The target is a SIMPL domain-containing protein from Mycolicibacterium. Its binding site here is a largely hydrophobic surface where a helix, a strand and a loop come together.

Target sequence: MPTEIIVRGSFSAFRPPERATVHATLGYEGPAIEPAYERVVHDLDTVKSSIAPLHKPDAGPVTWWSTGQVRTWANRPWNNEGKQLPLVHHASVDIQVKFSDFTALSRWVGGHVTDTGGFSLSRIEWGADHRASR

The starting binder is a 63-residue minibinder with two helices: MSEEEEEEEEEEEEERARIAWKILQKAFEEMIALLKSAGGNGEKKKAIQAVIMYLLEMMARLA

The two are predicted to dock like this:
């Protein structure tokens, strides 16, 4: 049967991903830049401290991780009456953490979602070791 | 059970797992998009995050 043969012969056997990279951000905003920036730095230290004991490149559960630079910007939002509001300052940093153990991934993400105020999950990249391919 | 029947069952299980993974992955991506659009609504964000954590647990079981 051609269709059955194509499905069986052309499907690569489903292999669960061996790695997953969490992409997350730490972000705060407010009427002044200094508190927003300081909160991002504080949360970043918390996140780094949570990764350090997990980071075992060969054994896992975290095989690799990285952070970007803290970014800052400002804008003036508009209210429902069309008036421009005062400046809002923002601070944010991107974080990537690669896990080889997905139960550990779930615990780590869940903990920061609950306890780390600036933490937001952006996406998860499922796949093989990305250091070799990208 | 014959070897042919065992091979057929394994292929069916692999196909079901593949379909389940694709469904979970799509749902997860949609929930992430919904989280980004939630704005400052704290109750909505908490609900979306709970679903995301559930989907992560289900994907972890398949992997």
């Amino acid at each position: 049967m051609p269709t059955e043969i194509i499905v069986r012969g052309s499907f690569s056997a489903f292999r669960p991903p061996e790695r997953a990279t969490v992409h997350a951000t730490l972000g705060y905003e407010g009427p002044a830049i200094e508190p927003a920036y300081e909160r991002v730095v504080h949360d970043l230290d918390t996140v780094k401290s949570s990764i350090a004991p997990l980071h075992k490149p060969d054994a896992g559960p975290v095989t690799w991780w990285s952070t970007g630079q803290v970014r800052t910007w400002a804008n003036r939002p508009w209210n429902n009456e069309g008036k421009q509001l005062p400046l809002v300052h923002h601070a944010s940093v991107d974080i990537q953490v690669k896990f080889s153990d997905f139960t550990a991934l779930s615990r780590w993400v869940g903990g920061h979602v609950t306890d780390t105020g600036g933490f937001s999950l952006s996406r998860i990249e499922w796949g093989a070791d990305h250091r070799a391919s990208r | 059970m014959s070897e042919e029947e065992e091979e057929e069952e394994e292929e069916e299980e692999e196909e079901r797992a593949r379909i389940a993974w694709k469904i979970l992955q799509k749902a997860f991506e949609e929930m992430i998009a919904l989280l980004k659009s939630a704005g400052g609504n704290g109750e909505k964000k908490k609900a979306i995050q709970a679903v995301i954590m559930y989907l992560l647990e289900m994907m972890a079981r398949l992997a």

On the target, the helical part of the site runs from Phe102 to Thr114, the strand carries Leu121, Ile124 and Trp126, and the loop offers Phe11, Phe14, Pro16 and Pro17. All structures and binding outcomes here are computed, and none has been measured. Every mutation is in the binder, and each mutant is made from, and compared with, the best design so far, called the parent.

What happens if we change glutamate 14 to aspartate and leucine 35 to alanine?

Prediction: The mutant scores below the parent. Both side chains, on the first helix, get shorter. Glu14 grazes the target's Ala13 and Phe14, while Asp14 holds no lasting contact, and position 35 trades a light touch on target Leu121 for one on Thr114. The binder also docks differently, so neither mutation can be singled out.

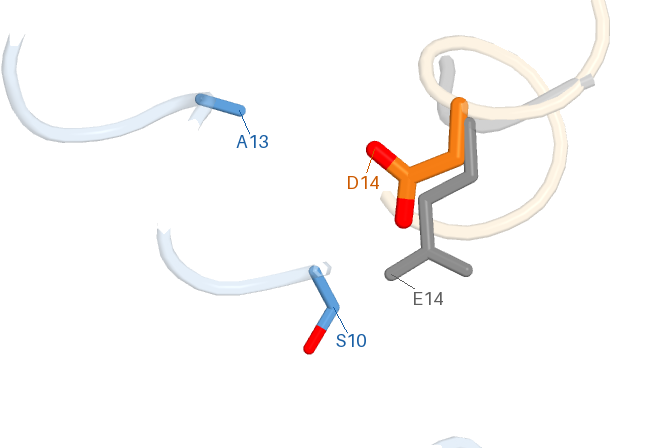
Glutamate 14 to aspartate near target Ser10 and Ala13, with the old binder laid onto the new pose (old side chain gray, new orange, target residues blue). In every panel, a dashed line is a polar contact in that particular model; the text goes by what most predictions agree on, which may be fewer bonds.

How about isoleucine 32 to tyrosine?

Prediction: Predicted affinity decreases sharply. Ile32, on the first helix, rests against Leu121 and Ser122 of the target's strand, and with tyrosine the binder has no reliable placement. The larger ring with its polar hydroxyl may be hard to accommodate in this parent.

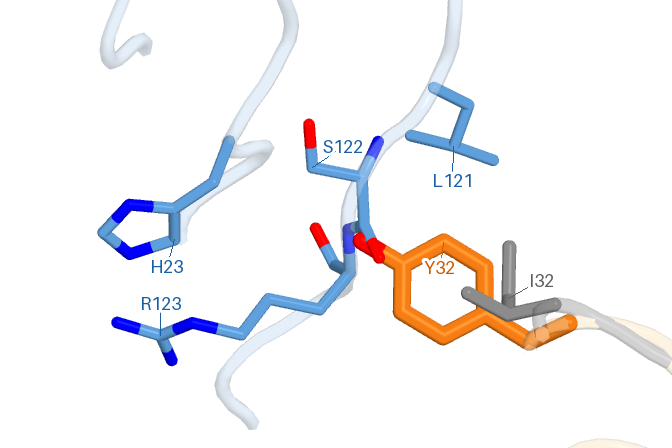
Isoleucine 32 to tyrosine, laid onto the parent's pose beside target His23, Leu121, Ser122 and Arg123.

What does a charge reversal, glutamate 43 to lysine, do?

Prediction: It scores about level with the parent, which stays. Neither side chain at this second-helix position keeps in contact with the target, which probably explains the indifference to charge.

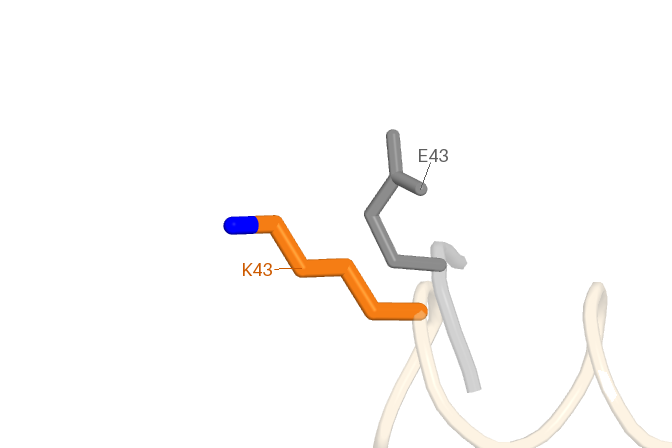
Glutamate 43 to lysine, with no target residue close enough to draw.

What if we pair alanine 17 to leucine with tryptophan 21 to isoleucine?

Prediction: Predicted affinity decreases. In the parent, both first-helix residues lie against the target's Phe14, and the tryptophan also reaches its Pro17 and Trp126. How the mutant docks is uncertain. Added bulk at 17 or the loss of a broad ring at 21 could be responsible.

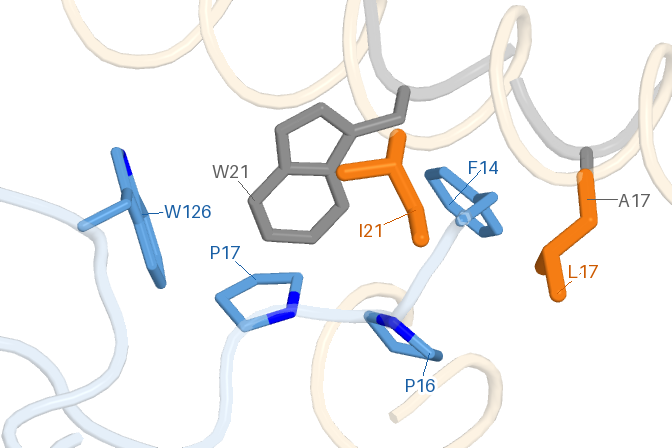
Alanine 17 to leucine and tryptophan 21 to isoleucine, with target Phe14, Pro16, Pro17 and Trp126.

How do leucine 35 to valine and alanine 63 to tyrosine fare together?

Prediction: The pair scores far below the parent. Leu35 only brushes target Leu121, while Ala63, at the binder's tail, sits against target Phe102. Tyrosine might crowd that spot, but with no dependable structure for the mutant, the contacts cannot settle the cause.

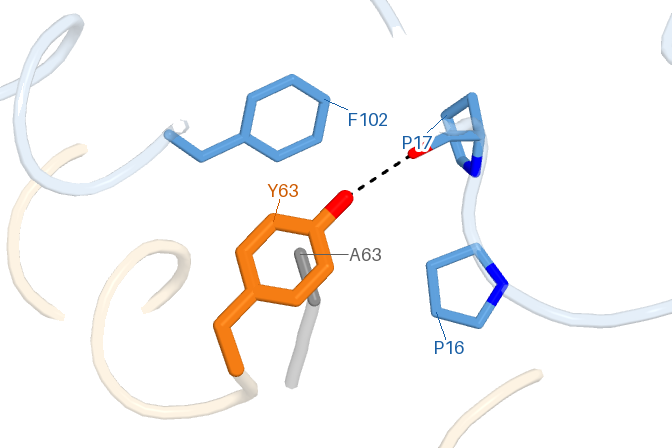
Alanine 63 to tyrosine beside target Pro16, Pro17 and Phe102.

Near the start of the first helix, what comes of glutamate 8 to methionine and glutamate 11 to aspartate?

Prediction: Predicted affinity hardly moves, and neither mutation is kept. Position 8 stays clear of the target either way. Asp11 gives up the glutamate's faint contact with target Arg8, suggesting that these opposite charges contribute little.

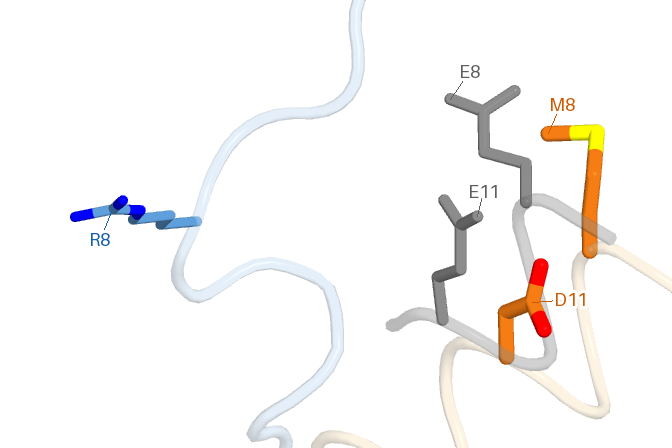
Glutamate 8 to methionine and glutamate 11 to aspartate, with target Arg8.

And glutamate 11 to tyrosine with glutamate 14 to proline?

Prediction: Mutant and parent score about the same, so the parent remains. Tyr11 settles against target Phe11, in place of the glutamate's light touch on target Arg8. Pro14 still skims the target's Phe14 but no longer its Ala13. Proline tends to disrupt helices, which could offset any gain from the aromatic contact.

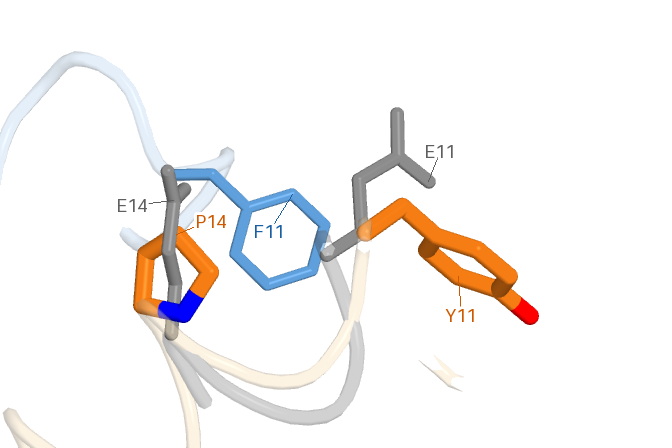
Glutamate 11 to tyrosine and glutamate 14 to proline near target Phe11, with the old binder laid onto the new pose.

At the end of the second helix, what follows from alanine 60 to glycine and leucine 62 to alanine?

Prediction: There is a large decrease in predicted affinity. The parent's Ala60 nestles against target Phe102 and its Leu62 grazes target Pro16, whereas the mutant cannot be placed with confidence. Glycine removes the contacting methyl group and loosens helices, a plausible cause, though losing the leucine may also matter.

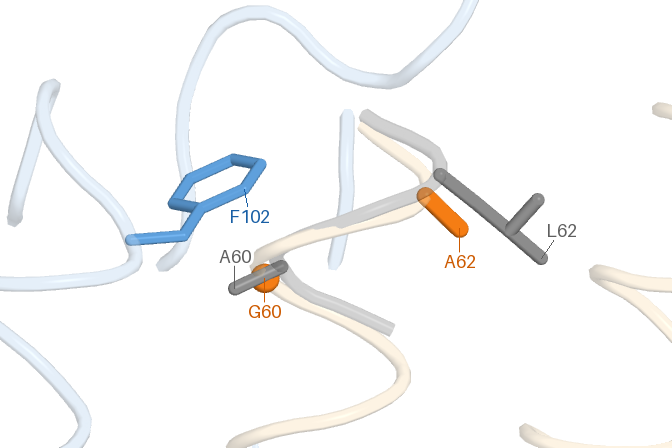
Alanine 60 to glycine and leucine 62 to alanine, with target Phe102.

What does tryptophan 21 to glutamine do on its own?

Prediction: This mutant scores far below the parent. The tryptophan spans target Phe14, Pro17 and Trp126, and with glutamine no convincing complex emerges. A flexible polar amide is presumably a poor substitute for a large, flat ring among these hydrophobic neighbors.

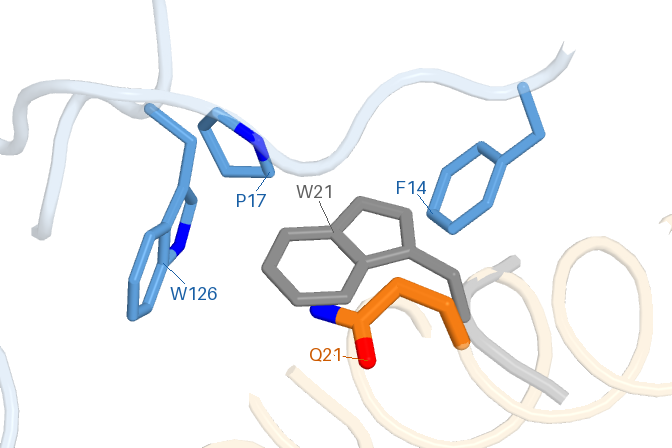
Tryptophan 21 to glutamine, laid onto the parent's pose beside target Phe14, Pro17 and Trp126.

What about arginine 18 to lysine plus leucine 35 to methionine?

Prediction: Predicted affinity is essentially unchanged, and the parent stays. Lysine lies against target Phe14 as arginine does, probably because both have long hydrocarbon stems. Met35 loses a contact with target Leu121 that is only marginal for the leucine.

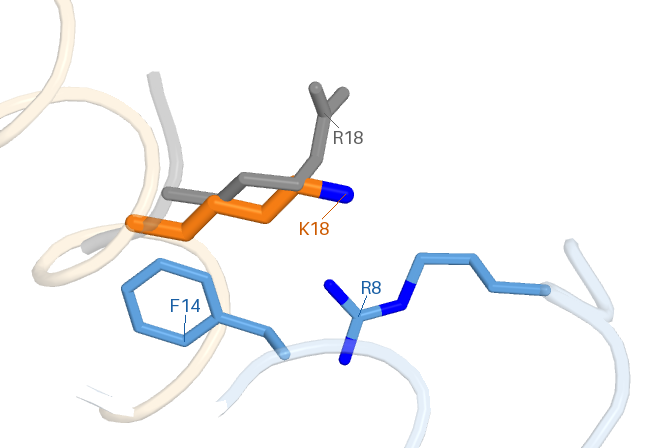
Arginine 18 to lysine, with target Arg8 and Phe14.

How does the binder take glutamate 8 to proline and glutamine 49 to glycine?

Prediction: It scores below the parent. Position 8 remains off the interface, but on the second helix, Gly49 scarcely reaches target Val113, which the glutamine presses against. The binder shifts, and its Met53 leaves target Val109 while gaining a backbone hydrogen bond to target Ser106. Lost packing could explain the result, as could two residues that disfavor helices.

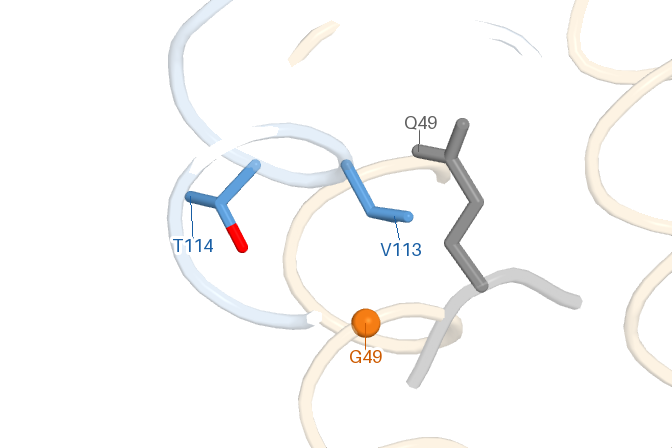
Glutamine 49 to glycine beside target Val113 and Thr114.

What happens with glutamate 14 to serine and glycine 42 to lysine?

Prediction: Predicted affinity increases, and this mutant becomes the parent. Where glutamate only skims the target's loop, Ser14 makes a hydrogen bond to the backbone of target Phe14. The binder's Ala63 also gains contact with target Pro16. Position 42 has no lasting target contact before or after, but lysine may steady the second helix, so either mutation could be helping.

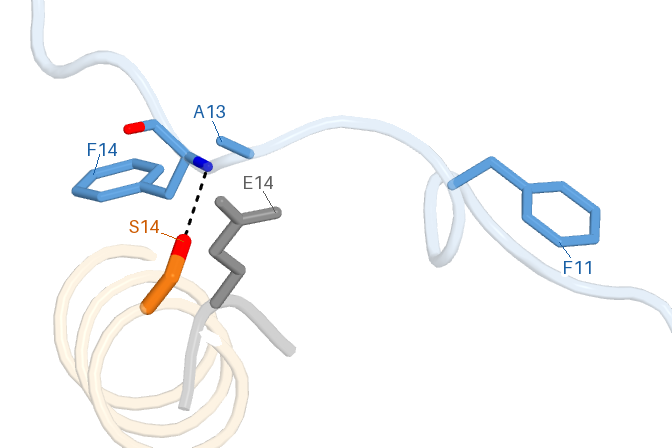
Glutamate 14 to serine, with target Phe11, Ala13 and Phe14.

On the first helix, what is the effect of phenylalanine 28 to leucine?

Prediction: The mutant scores above the parent and is carried forward. The parent's Phe28 meets target Ile124, while Leu28 meets both that residue and target Trp126. Binder Trp21, Ile32 and Met53 gain contacts with target Phe102, Arg123 and Ser106, respectively, although binder Leu56 loses target Ile124. A smaller, still hydrophobic side chain seems to let the surfaces settle together.

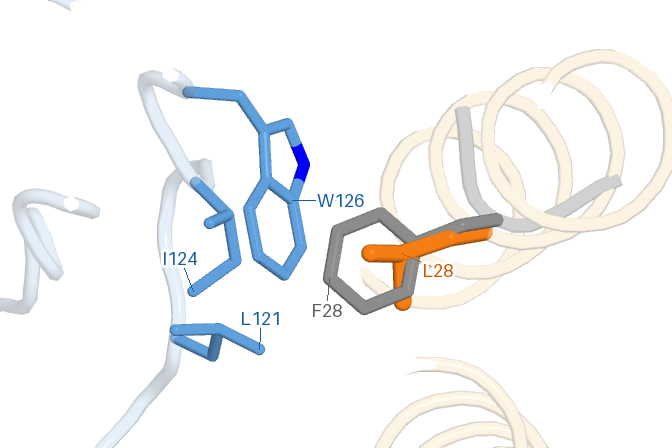
Phenylalanine 28 to leucine among target Leu121, Ile124 and Trp126.

Where do glutamate 3 to leucine and methionine 53 to glutamine lead?

Prediction: Predicted affinity decreases steeply. Met53, on the second helix, covers Ser106, Val109 and Gly110 of the target's helix, whereas Gln53 just brushes that Ser106 and Gly110. Binder Leu56 picks up target Ser106 without rescuing the mutant. Since position 3 stays off the interface, the polar amide at 53 is the likelier cause.

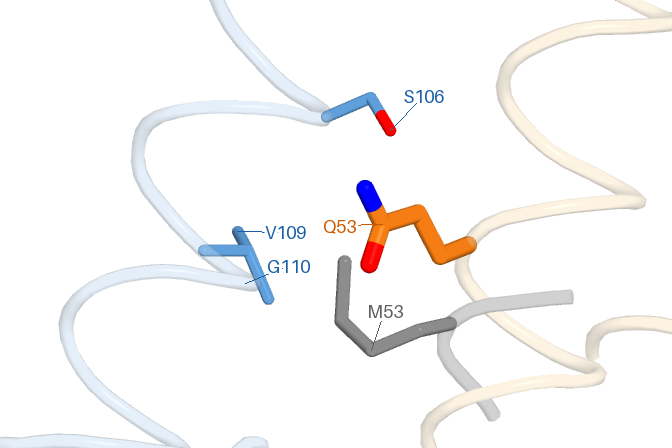
Methionine 53 to glutamine, with target Ser106, Val109 and Gly110.

What if we combine alanine 50 to leucine with methionine 53 to valine?

Prediction: Together they score above the parent, and both are kept. Leu50 reaches target Val113, where alanine has no stable contact. Val53 retains the target's Val109 and Gly110, though not its Ser106. The two hydrophobic side chains appear to share the job of covering the target's helix.

Elsewhere, binder Ser14 and Leu35 gain packing against target Phe11 and Leu121, and binder Gln49 gains a hydrogen bond to the backbone of that Leu121. Binder Gln25 and Ile32 lose their contacts with target Trp126 and Ser122.

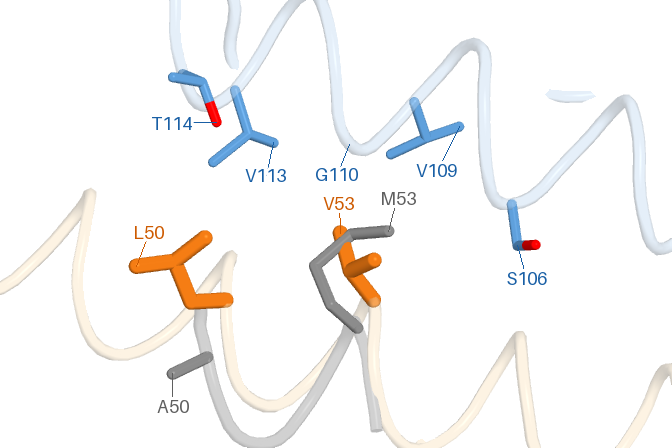
Alanine 50 to leucine and methionine 53 to valine, with target Ser106, Val109, Gly110, Val113 and Thr114.

How does isoleucine 32 to phenylalanine compare?

Prediction: It roughly ties with the parent, so isoleucine stays. The ring keeps target Leu121 and Arg123 and adds target Ser122 and Ile124. However, binder Leu28 loses that Ile124, and binder Lys36 loses its hydrogen bond to the backbone of that Ser122, so gains and losses may cancel. A ring evidently fits here, and the tyrosine result could reflect its hydroxyl or the different parent.

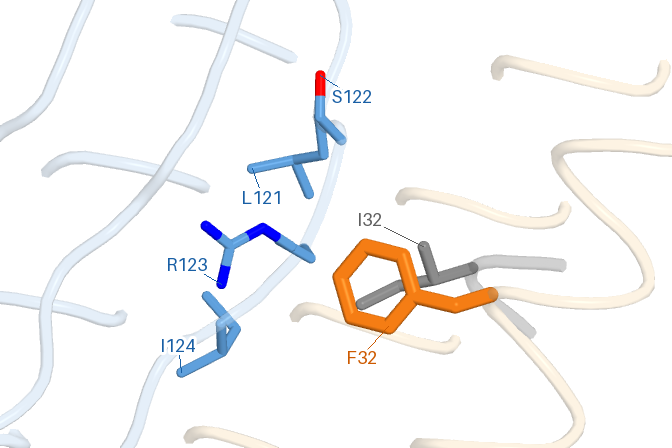
Isoleucine 32 to phenylalanine along target Leu121, Ser122, Arg123 and Ile124.

What comes of glutamate 3 to asparagine?

Prediction: Predicted affinity holds about steady, and the mutation is left behind. Neither residue engages the target from this end of the first helix.

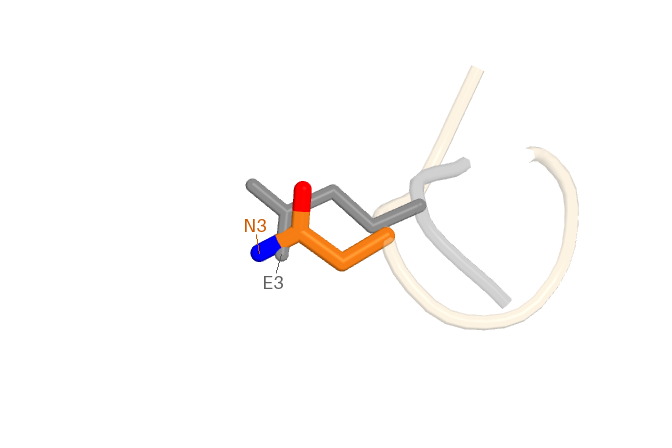
Glutamate 3 to asparagine, with no target residue near enough to show.

What do leucine 50 to asparagine and valine 53 to alanine do?

Prediction: The mutant scores below the parent. Firm contact with target Val113 fades to a graze with Asn50, and Ala53 loses target Val109 and hardly reaches target Gly110. Binder Ser14 also comes away from target Phe11. A polar residue and a smaller one probably leave this hydrophobic patch poorly covered.

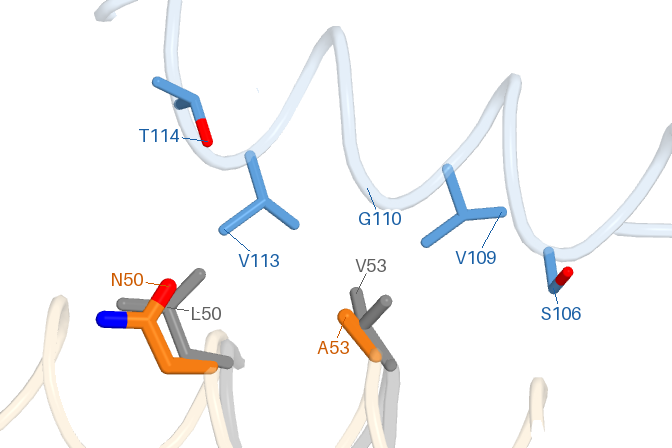
Leucine 50 to asparagine and valine 53 to alanine, with target Ser106, Val109, Gly110, Val113 and Thr114.

How about glutamate 57 to aspartate with alanine 60 to valine?

Prediction: Predicted affinity decreases greatly. On the second helix, Asp57 turns a light touch on target Ser106 into a hydrogen bond, and Val60 keeps target Phe102 while adding target Thr103. Binder Gln25, Ile32 and Val53 gain contacts too, while binder Ser14 and Leu28 lose target Phe11 and Ile124. The contacts do not explain so large a drop. One possibility is that both new residues suit a helix less well than those they replace.

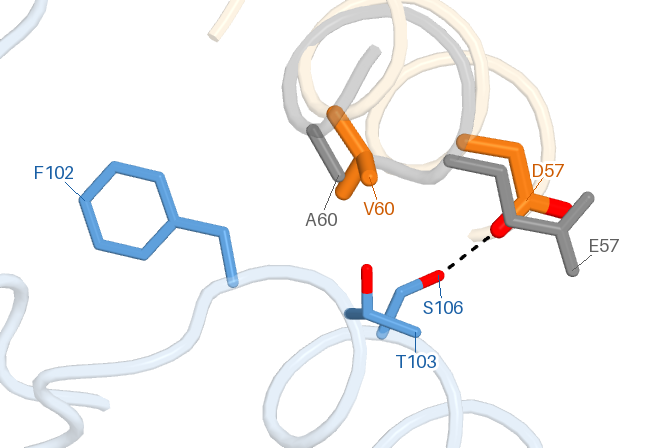
Glutamate 57 to aspartate and alanine 60 to valine, with target Phe102, Thr103 and Ser106.

The best design overall scores far above the start, and its interface is predicted with confidence. It carries glutamate 14 to serine, phenylalanine 28 to leucine, glycine 42 to lysine, alanine 50 to leucine and methionine 53 to valine.

Final sequence: MSEEEEEEEEEEESERARIAWKILQKALEEMIALLKSAGGNKEKKKAIQLVIVYLLEMMARLA

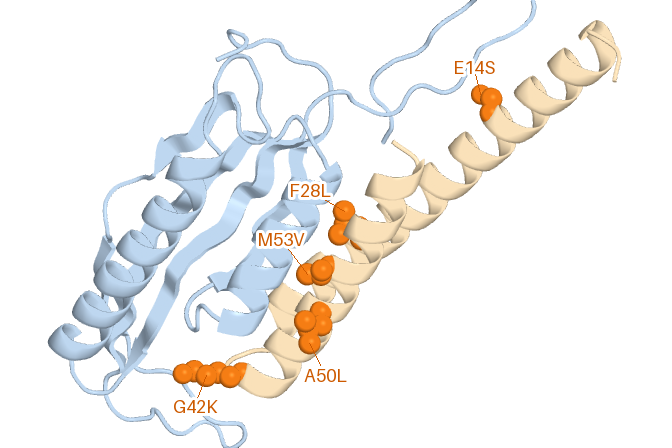
The whole final complex, with the target pale blue, the binder pale orange and side chains that differ from the start as orange spheres.

For this target, the predictions favor a closely fitted hydrophobic face edged with hydrogen bonds to the target's backbone. On the binder's first helix, that means tryptophan at 21 among the target's aromatic rings and prolines, leucine rather than phenylalanine at 28, and isoleucine or phenylalanine at 32 along the strand. On the second, they favor Leu50 and Val53 together over the target's helix, with alanines retained at 60 and 63 beside target Phe102, though this evidence comes from paired mutations. Binder Ile52, Leu56 and Met59 complete the modelled face but are untested. Around it, binder Ser14, Arg18, Lys36 and Gln49 supply the hydrogen bonds.

The predictions disfavor glutamine at 21 and, in the starting design, tyrosine at 32. They also go against mutants that put polar or very small side chains on the patch facing 50 and 53, glycine at 49 or 60, or extra bulk at 60 or 63. Changes confined to positions off the interface, such as 3 and 43, make little difference, and added contacts alone do not guarantee higher predicted affinity.